Editing a minibinder against 6-pyruvoyl tetrahydrobiopterin synthase

The target is 6-pyruvoyl tetrahydrobiopterin synthase from Thermoproteota, a member of an enzyme family involved in pterin metabolism. Its site includes a strand running from I84 to S87, a helical stretch with D80 and H83, and a loop with P89 and F90. Nearby lie the nonpolar I21, V74 and V92, and loop residues Y23, P25 and R29.

Target sequence, possibly one domain of the protein: MGATVKRITRIGIEGLRFESIHYTPDSPRSQLHGHTFKVDIVVEGEPDSSGMIIDFRRLRKIVESIIAEWDQAVIMPLKDKEHIKISGPFNVKHVLIPFNTATTENIACTLLEKLLNRLKREDDVYPRLHSVLVRVWESYDRYAECIGELK

Starting binder, 91 residues: SNAVIAELPWGGKLVLKLTFRPKSPEDYTRKNIFAAEAEALAVAGALLSKLQKRPLTNEEFREAARREVSKARKAVGPIFDIEAEVRDVNN

In silico complex, binder last:
């Protein structure tokens, strides 16, 4: 193999959505008006022989399976489970995240962790990945990103 | 029960208990119950935020709770009767 330039490409999917509620220590009320989260994913890596990192539909299905758990859920830090007791008649889902606060940044990083764990099972894709980025929009004009650097 | 109940212990001494009851059978829907749980979480988050910054006296906590409950009443009061009770856990 000669000293050829290795091609690194970047692909993304946008506009995946889930409806949920979260709170933060500083601004809990703003979440009631922006209850729809939009998720974008960017993957960077080495193309295979067909020129692809991963098929767009395959990536989208993986991400959709992750965020479906979050739809119609209340998102809270795991530590708050012992301090906030909420019960109700419809068994509303509570999604616990491994951070001290349920900020949009920490939501993005939780989704990134779940996505990376899922992608590790894709033996034909994962070794070629260089980074994965999760972008979460909490409203039309505000977002947070979490980036996982693999290489 | 058709009520959302939230309990918010803090400082080891006080508990805020919120009960959201639909005003009518027609208001007893999954969407409305989700909204009540959202308001309960918003109250909890606001109070926890204050406590993370500094300890509060019992009176400061009661005042903060009244303000947050007032916001919850504005948000979902047309649909829910909201009962709020602050009690001492150790009495």
């Amino acid at each position: 193999m000669g000293a050829t330039v290795k091609r690194i490409t970047r692909i993304g999917i946008e506009g995946l959505r889930f409806e949920s509620i979260h709170y933060t220590p500083d601004s809990p009320r703003s979440q009631l008006h922006g209850h729809t989260f939009k998720v974008d994913i960017v993957v960077e890596g080495e193309p295979d022989s067909s020129g692809m990192i991963i098929d767009f539909r395959r990536l989208r299905k993986i991400v959709e399976s992750i965020i479906a758990e979050w739809d119609q859920a209340v998102i809270m830090p795991l530590k708050d489970k012992e301090h906030i007791k909420i019960s109700g008649p419809f068994n509303v889902k509570h999604v616990l995240i491994p951070f001290n606060t349920a900020t949009t940044e920490n939501i993005a990083c939780t989704l990134l962790e779940k996505l990376l764990n899922r992608l590790k099972r894709e033996d034909d894709v994962y070794p070629r990945l260089h980074s994965v980025l999760v972008r979460v929009w909490e409203s039309y004009d505000r977002y947070a990103e979490c980036i996982g650097e693999l290489k | 029960s058709n009520a959302v109940i939230a309990e918010l212990p803090w400082g080891g001494k006080l508990v805020l208990k919120l009960t959201f009851r639909p005003k009518s059978p027609e208001d007893y829907t999954r969407k409305n119950i989700f909204a009540a749980e959202a308001e309960a979480l918003a109250v909890a988050g606001a109070l926890l935020s204050k406590l993370q910054k500094r300890p509060l006296t019992n009176e400061e906590f009661r005042e903060a709770a009244r303000r947050e409950v007032s916001k919850a009443r504005k948000a979902v009061g047309p649909i829910f009767d909201i009962e709020a009770e602050v009690r001492d856990v150790n009495n």

Every structure here is a model, and every gain, loss or tie is calculated rather than measured.

In the starting design, the binder's first strand pairs with the target's strand, I5 with S87 and E7 with K85. The binder's first helix lies across the nonpolar residues, and its E39 and E68 form salt bridges with target R29. Each variant is made from the best design so far, called the template, and compared with it.

The first variant combines A3I and A40H, and predicted affinity falls sharply. In the template, loop residue A3 grazes target S87, G88 and P89, while A40 in the first helix only brushes target I86. The variant has no reliable pose, so its contacts cannot be read. Larger side chains may crowd the interface, but neither edit can be blamed individually. Both are discarded.

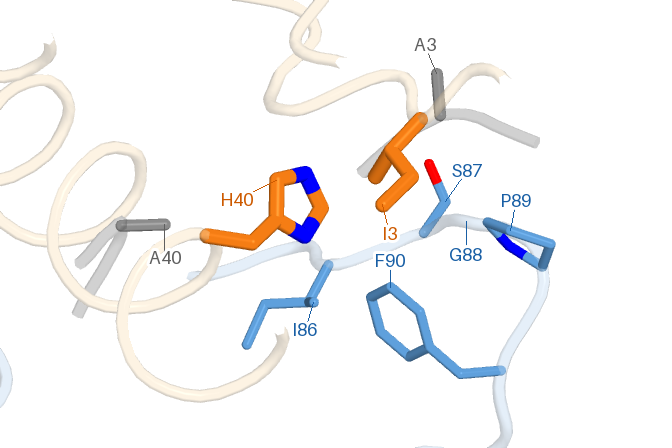
A3I and A40H near target I86, S87, P89 and F90, with old side chains in gray, new ones in orange and target residues in blue. The close-ups each come from a single predicted structure, whose polar contacts are dashed; only those that persist from model to model count as bonds in the text.

T57S is predicted to be tolerated, with no real change. This binder loop position makes no consistent target contact as either threonine or serine. Elsewhere, binder L48 gains contact with target D80 and binder S49 loses a hydrogen bond to target D26. With no net benefit, the template keeps threonine.

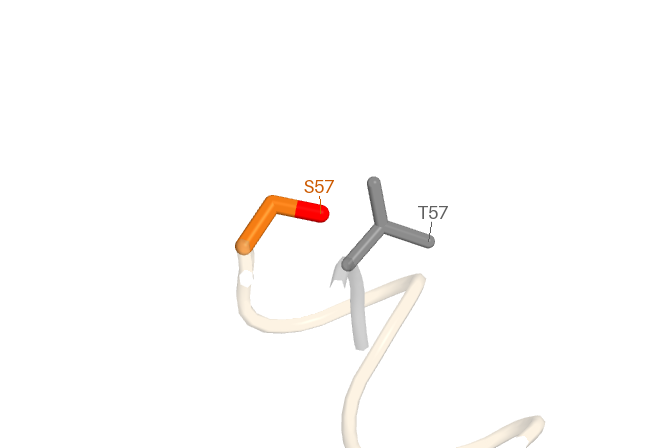
T57S, with no target residue close enough to be drawn.

A46M with S49T, both in the first helix, performs about as well as the template in silico. Binder S49 rests on target P25 and hydrogen-bonds with target D26, whereas threonine loses that bonding and hardly reaches P25. Methionine at 46 now packs against P25, which the alanine did not. New packing may offset lost polar contacts, and the pair is not kept.

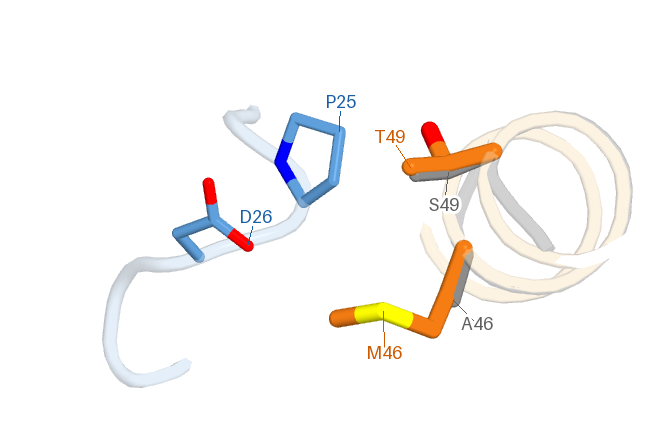
S49T and A46M near target P25 and D26, with the old binder laid onto the new pose.

R30L is predicted to weaken binding greatly. In the template, this arginine of the first helix lies against target F90 and hydrogen-bonds to its backbone. Leucine is shorter and has no side-chain donor, and the variant cannot be placed on the target with confidence. The position probably needs reach and polarity as well as a surface to pack with, so arginine stays.

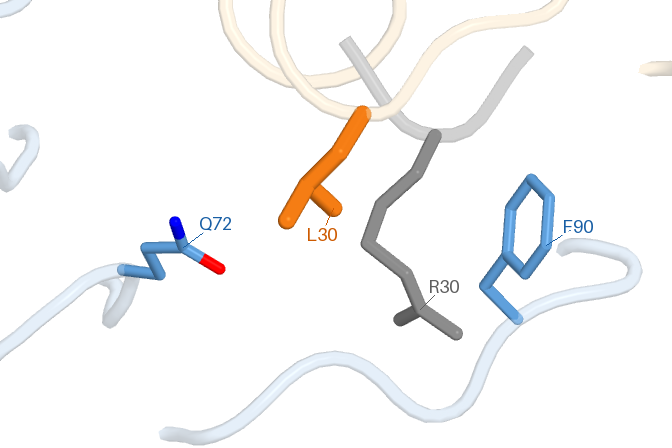
R30L beside target Q72 and F90.

With E37M, predicted affinity rises. The glutamate, in the first helix, sits against target I86 and V92 and hydrogen-bonds to target H94. Methionine gives up that bond but keeps the packing, and binder S49 also loses its bond to target D26. Burying a carboxylate among nonpolar groups means stripping away its water, a cost that a hydrogen bond may not repay. A flexible, uncharged side chain plausibly suits the spot better. E37M enters the template.

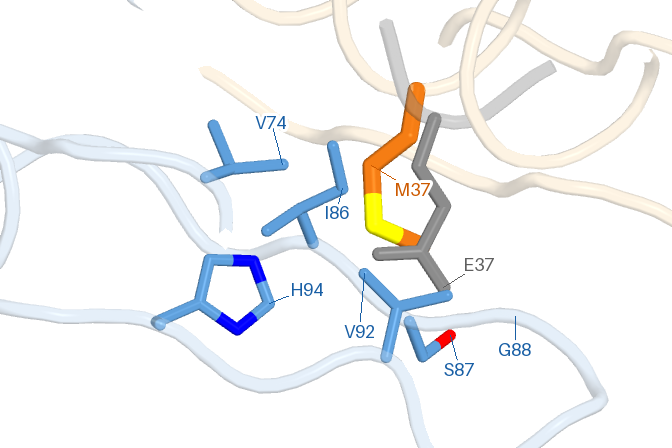
E37M among target V74, I86, V92 and H94.

The F34I variant underperforms in silico. From the first helix, the phenylalanine ring spans target S20, I21, Q72 and V92, while isoleucine reaches only I21. Both side chains are hydrophobic, so the loss likely comes from size and shape: a short, branched group cannot cover the same surface as a broad ring. F34 is retained.

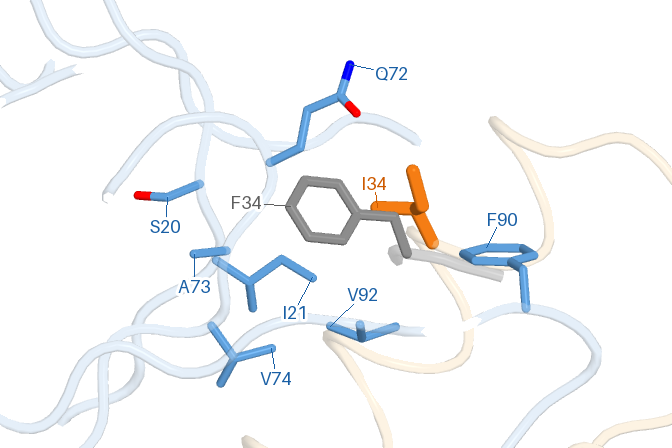
F34I with target S20, I21, Q72 and V92 nearby.

L16A is predicted to be advantageous. Position 16 lies in the binder's second strand and has no lasting contact with the target before or after the edit. The changes appear in the first strand. Binder P9 gains a backbone hydrogen bond to target H83 and packs against target K85, and binder W10 meets H83. Meanwhile binder A6 and L8 lose contact with target I86 and H83, respectively. A smaller side chain may let the sheet settle differently, though this explanation is indirect. L16A is carried forward.

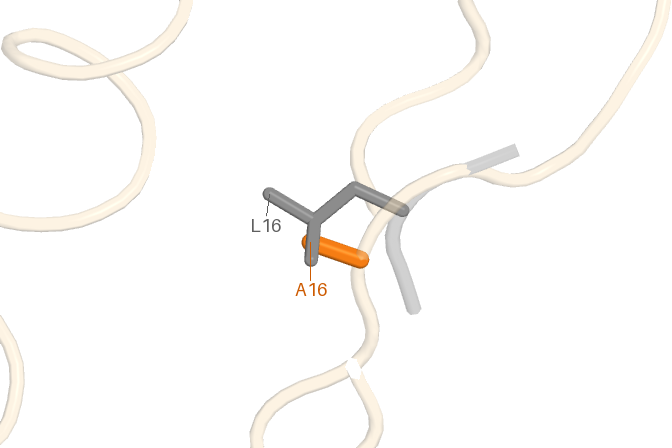
L16A, with no target residue within drawing range.

A44F leaves predicted affinity essentially unchanged. Alanine and phenylalanine at this position in the first helix both pack against target I84. Binder F34 and L41 pick up contacts with target V92 and I86, without a net gain. There is evidently room for a ring, but it finds no new partner, and the template keeps alanine.

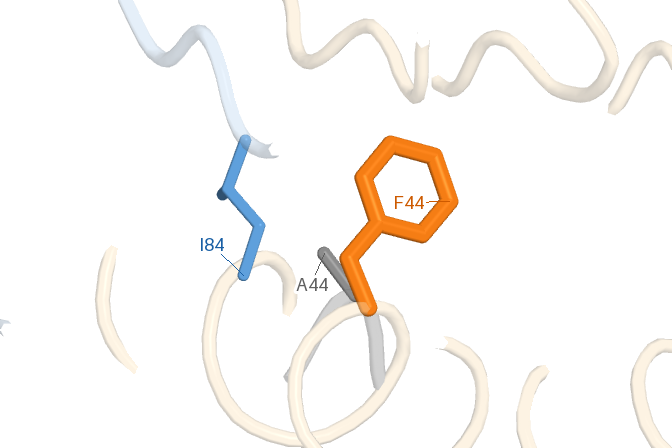
A44F next to target I84.

Together, E7F and A44P are predicted to be severely damaging. Binder position 7 loses its backbone pairing with target K85 and only skims H83 and I84, while proline at 44 no longer holds against target I84. Binder P9 also loses its bond to H83 and its packing on K85. Proline lacks the amide hydrogen that a helix needs and could distort this one, but this variant alone cannot separate the edits. Neither is kept.

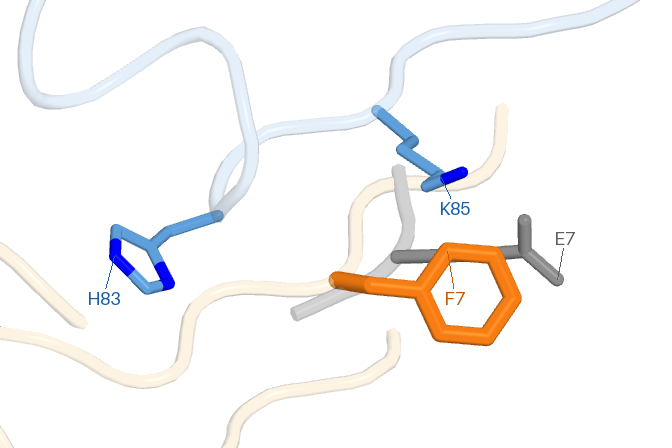
E7F near target H83 and K85.

The pair E7D and A44K underperforms by a wide margin in silico. Lysine at 44 trades packing on target I84 for a salt bridge with target D80, and the pose shifts. The strand pairing slips by two residues: binder position 7 now pairs with target H83, I5 with K85, and A3 with S87. Binder P9 loses its hold on H83 and K85. The lysine might pull the helix aside, or aspartate, a poor strand former, might unsettle the pairing. The new bonds apparently do not make up for the old arrangement, and both edits are dropped.

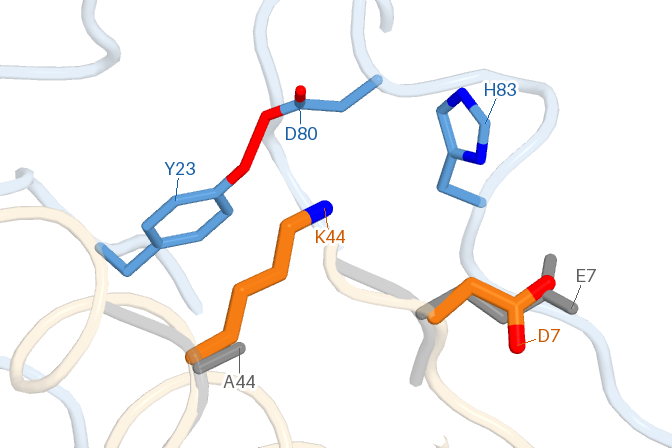
E7D and A44K near target Y23, D80 and H83, with the old binder laid onto the new pose.

P9W with Y28A is predicted to strengthen binding. Tryptophan keeps the proline's contacts with target H83 and K85 and adds a backbone-to-backbone hydrogen bond with H83. Unlike proline, it has an amide hydrogen to donate, which may help extend the strand pairing. In the binder's loop, Y28A gives up packing against target P89. Binder M37 gains contact with target I21 and binder L41 with I86, while A38 leaves I21 and L41 leaves H22. The longer pairing is an appealing explanation, but the edits are not tested apart. Both join the template.

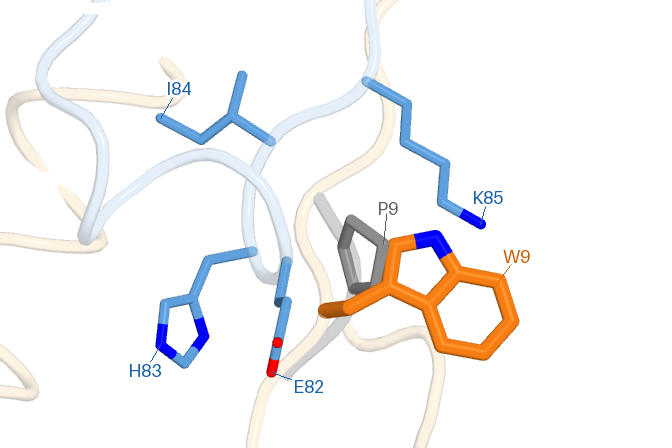
P9W alongside target E82, H83, I84 and K85.

E7K is neutral in silico. The backbone at binder position 7 still pairs with target K85, and binder V4 and A38 gain contact with target I86 and I21. Since reversing the charge next to a lysine makes so little difference, the backbone seems to be what counts here. The template is unchanged.

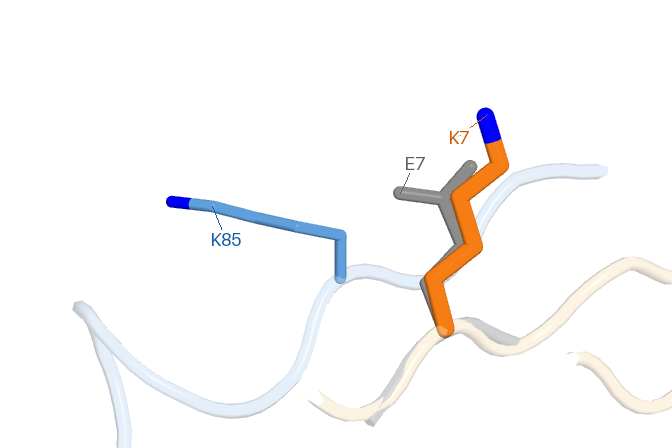
E7K across from target K85.

Predicted affinity also holds steady with I5T. Threonine preserves the backbone hydrogen bond from the binder's first strand to target S87. Like isoleucine, it branches at the beta carbon and suits a strand, which may be all this position needs. The edit is not adopted.

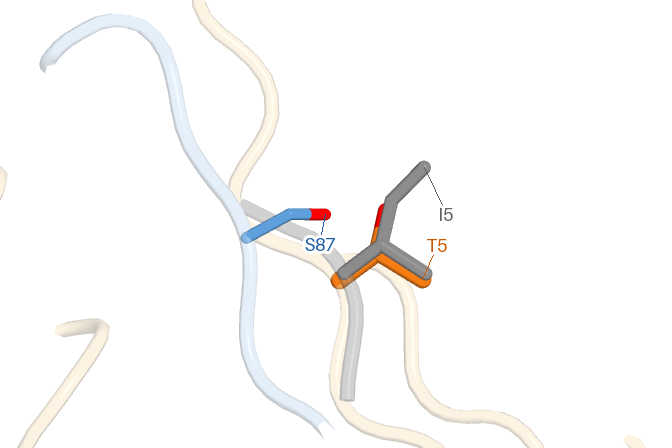
I5T across from target S87.

A3P is predicted to be tolerated, without benefit. Like alanine, proline in this binder loop makes only glancing contact with target S87, G88 and P89, although neighboring binder N2 now rests on P89. The position lies ahead of the paired strand, where a rigid backbone probably costs little. A3 stays.

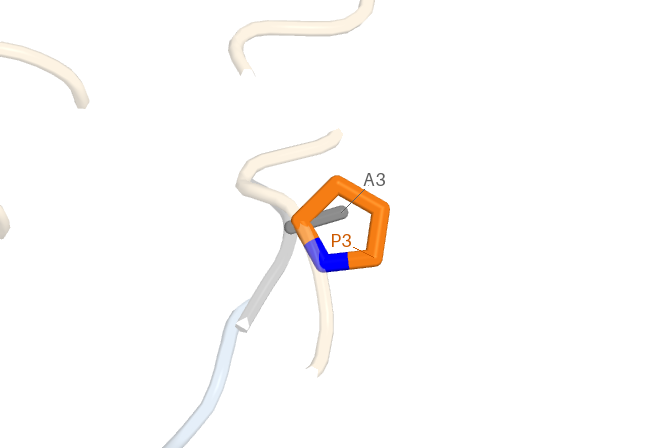
A3P, shown without target residues because none is close enough.

On its own, E7F matches the template in silico. Phenylalanine keeps the backbone pairing with target K85 and also packs against that residue. Binder V4 and A38 gain contact with target I86 and I21, while binder R30 loses a hydrogen bond to target Q72. This points to A44P as the likelier cause of the earlier loss with E7F, although the template has changed since then. E7F is not carried forward.

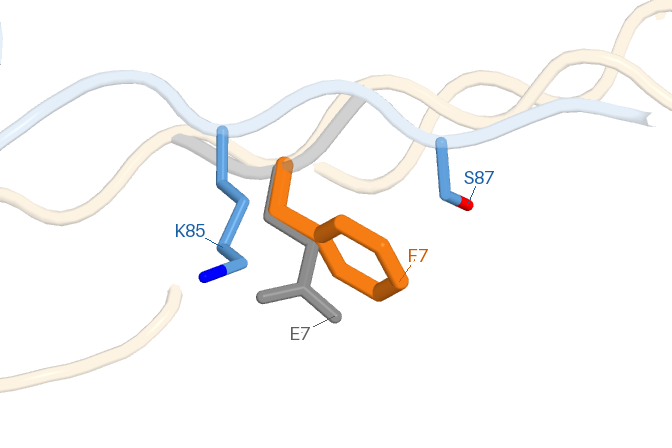
E7F near target K85 and S87.

A6Q has no appreciable effect on predicted binding. In the binder's first strand, alanine lightly touches target K85 and I86, and glutamine adds only a faint contact with I84. Binder V4 gains contact with target I86, and binder A38 replaces M37 against target I21. The longer polar side chain finds no hydrogen-bonding partner on the target, and the template keeps A6.

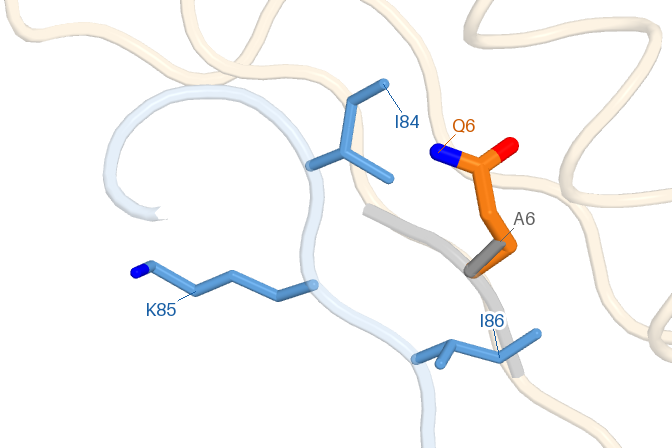
A6Q beside target I84, K85 and I86.

E7M neither raises nor lowers predicted affinity to any clear degree. The backbone bond to target K85 persists, as it does when lysine or phenylalanine is introduced alone. Once again the side chain seems secondary, and E7 remains.

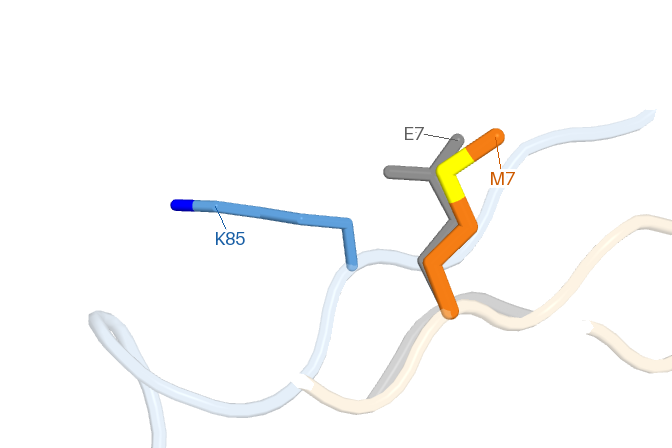
E7M opposite target K85.

The best design carries P9W, L16A, Y28A and E37M. It far outperforms the starting binder in silico, and its interface is modelled with confidence.

Final binder: SNAVIAELWWGGKLVAKLTFRPKSPEDATRKNIFAAMAEALAVAGALLSKLQKRPLTNEEFREAARREVSKARKAVGPIFDIEAEVRDVNN

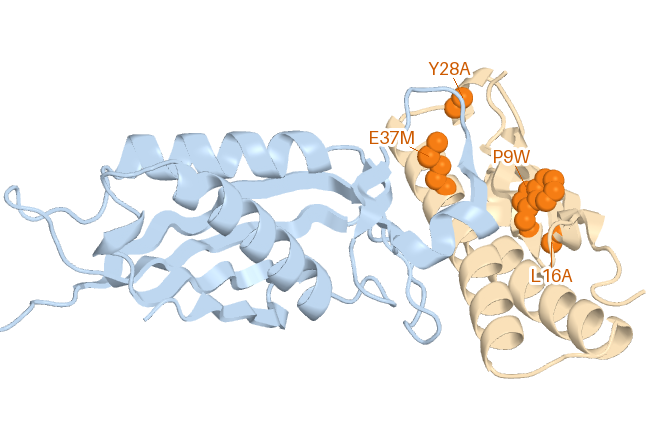
The whole final complex, with the target in pale blue, the binder in pale orange and the side chains that differ from the start as orange spheres.

The predictions favor a binder strand that pairs with the target in a fixed register: position 5 with S87, 7 with K85, and 9 with H83. Threonine is accepted at 5, and lysine, phenylalanine or methionine at 7. Tryptophan at 9, introduced together with alanine at 28, supplies both a backbone donor and packing. Away from the interface, alanine is preferred to leucine at binder position 16.

Along the binder's first helix, the models favor a long hydrogen-bond donor at 30, by target F90 and Q72, and a broad aromatic ring at 34, over target S20, I21 and Q72. Position 37 does better with a nonpolar chain against target I21, I86 and V92, and position 44 accepts alanine or phenylalanine against target I84. Binder I33, L41 and L48 add hydrophobic packing, and E39 and E68 pair with target R29, though these positions go untested.

The predictions argue against leucine at 30, isoleucine at 34 and a return to glutamate at 37. Proline or lysine at 44, aspartate at 7, isoleucine at 3 and histidine at 40 also call for caution, with the caveat that each appears only in a double edit.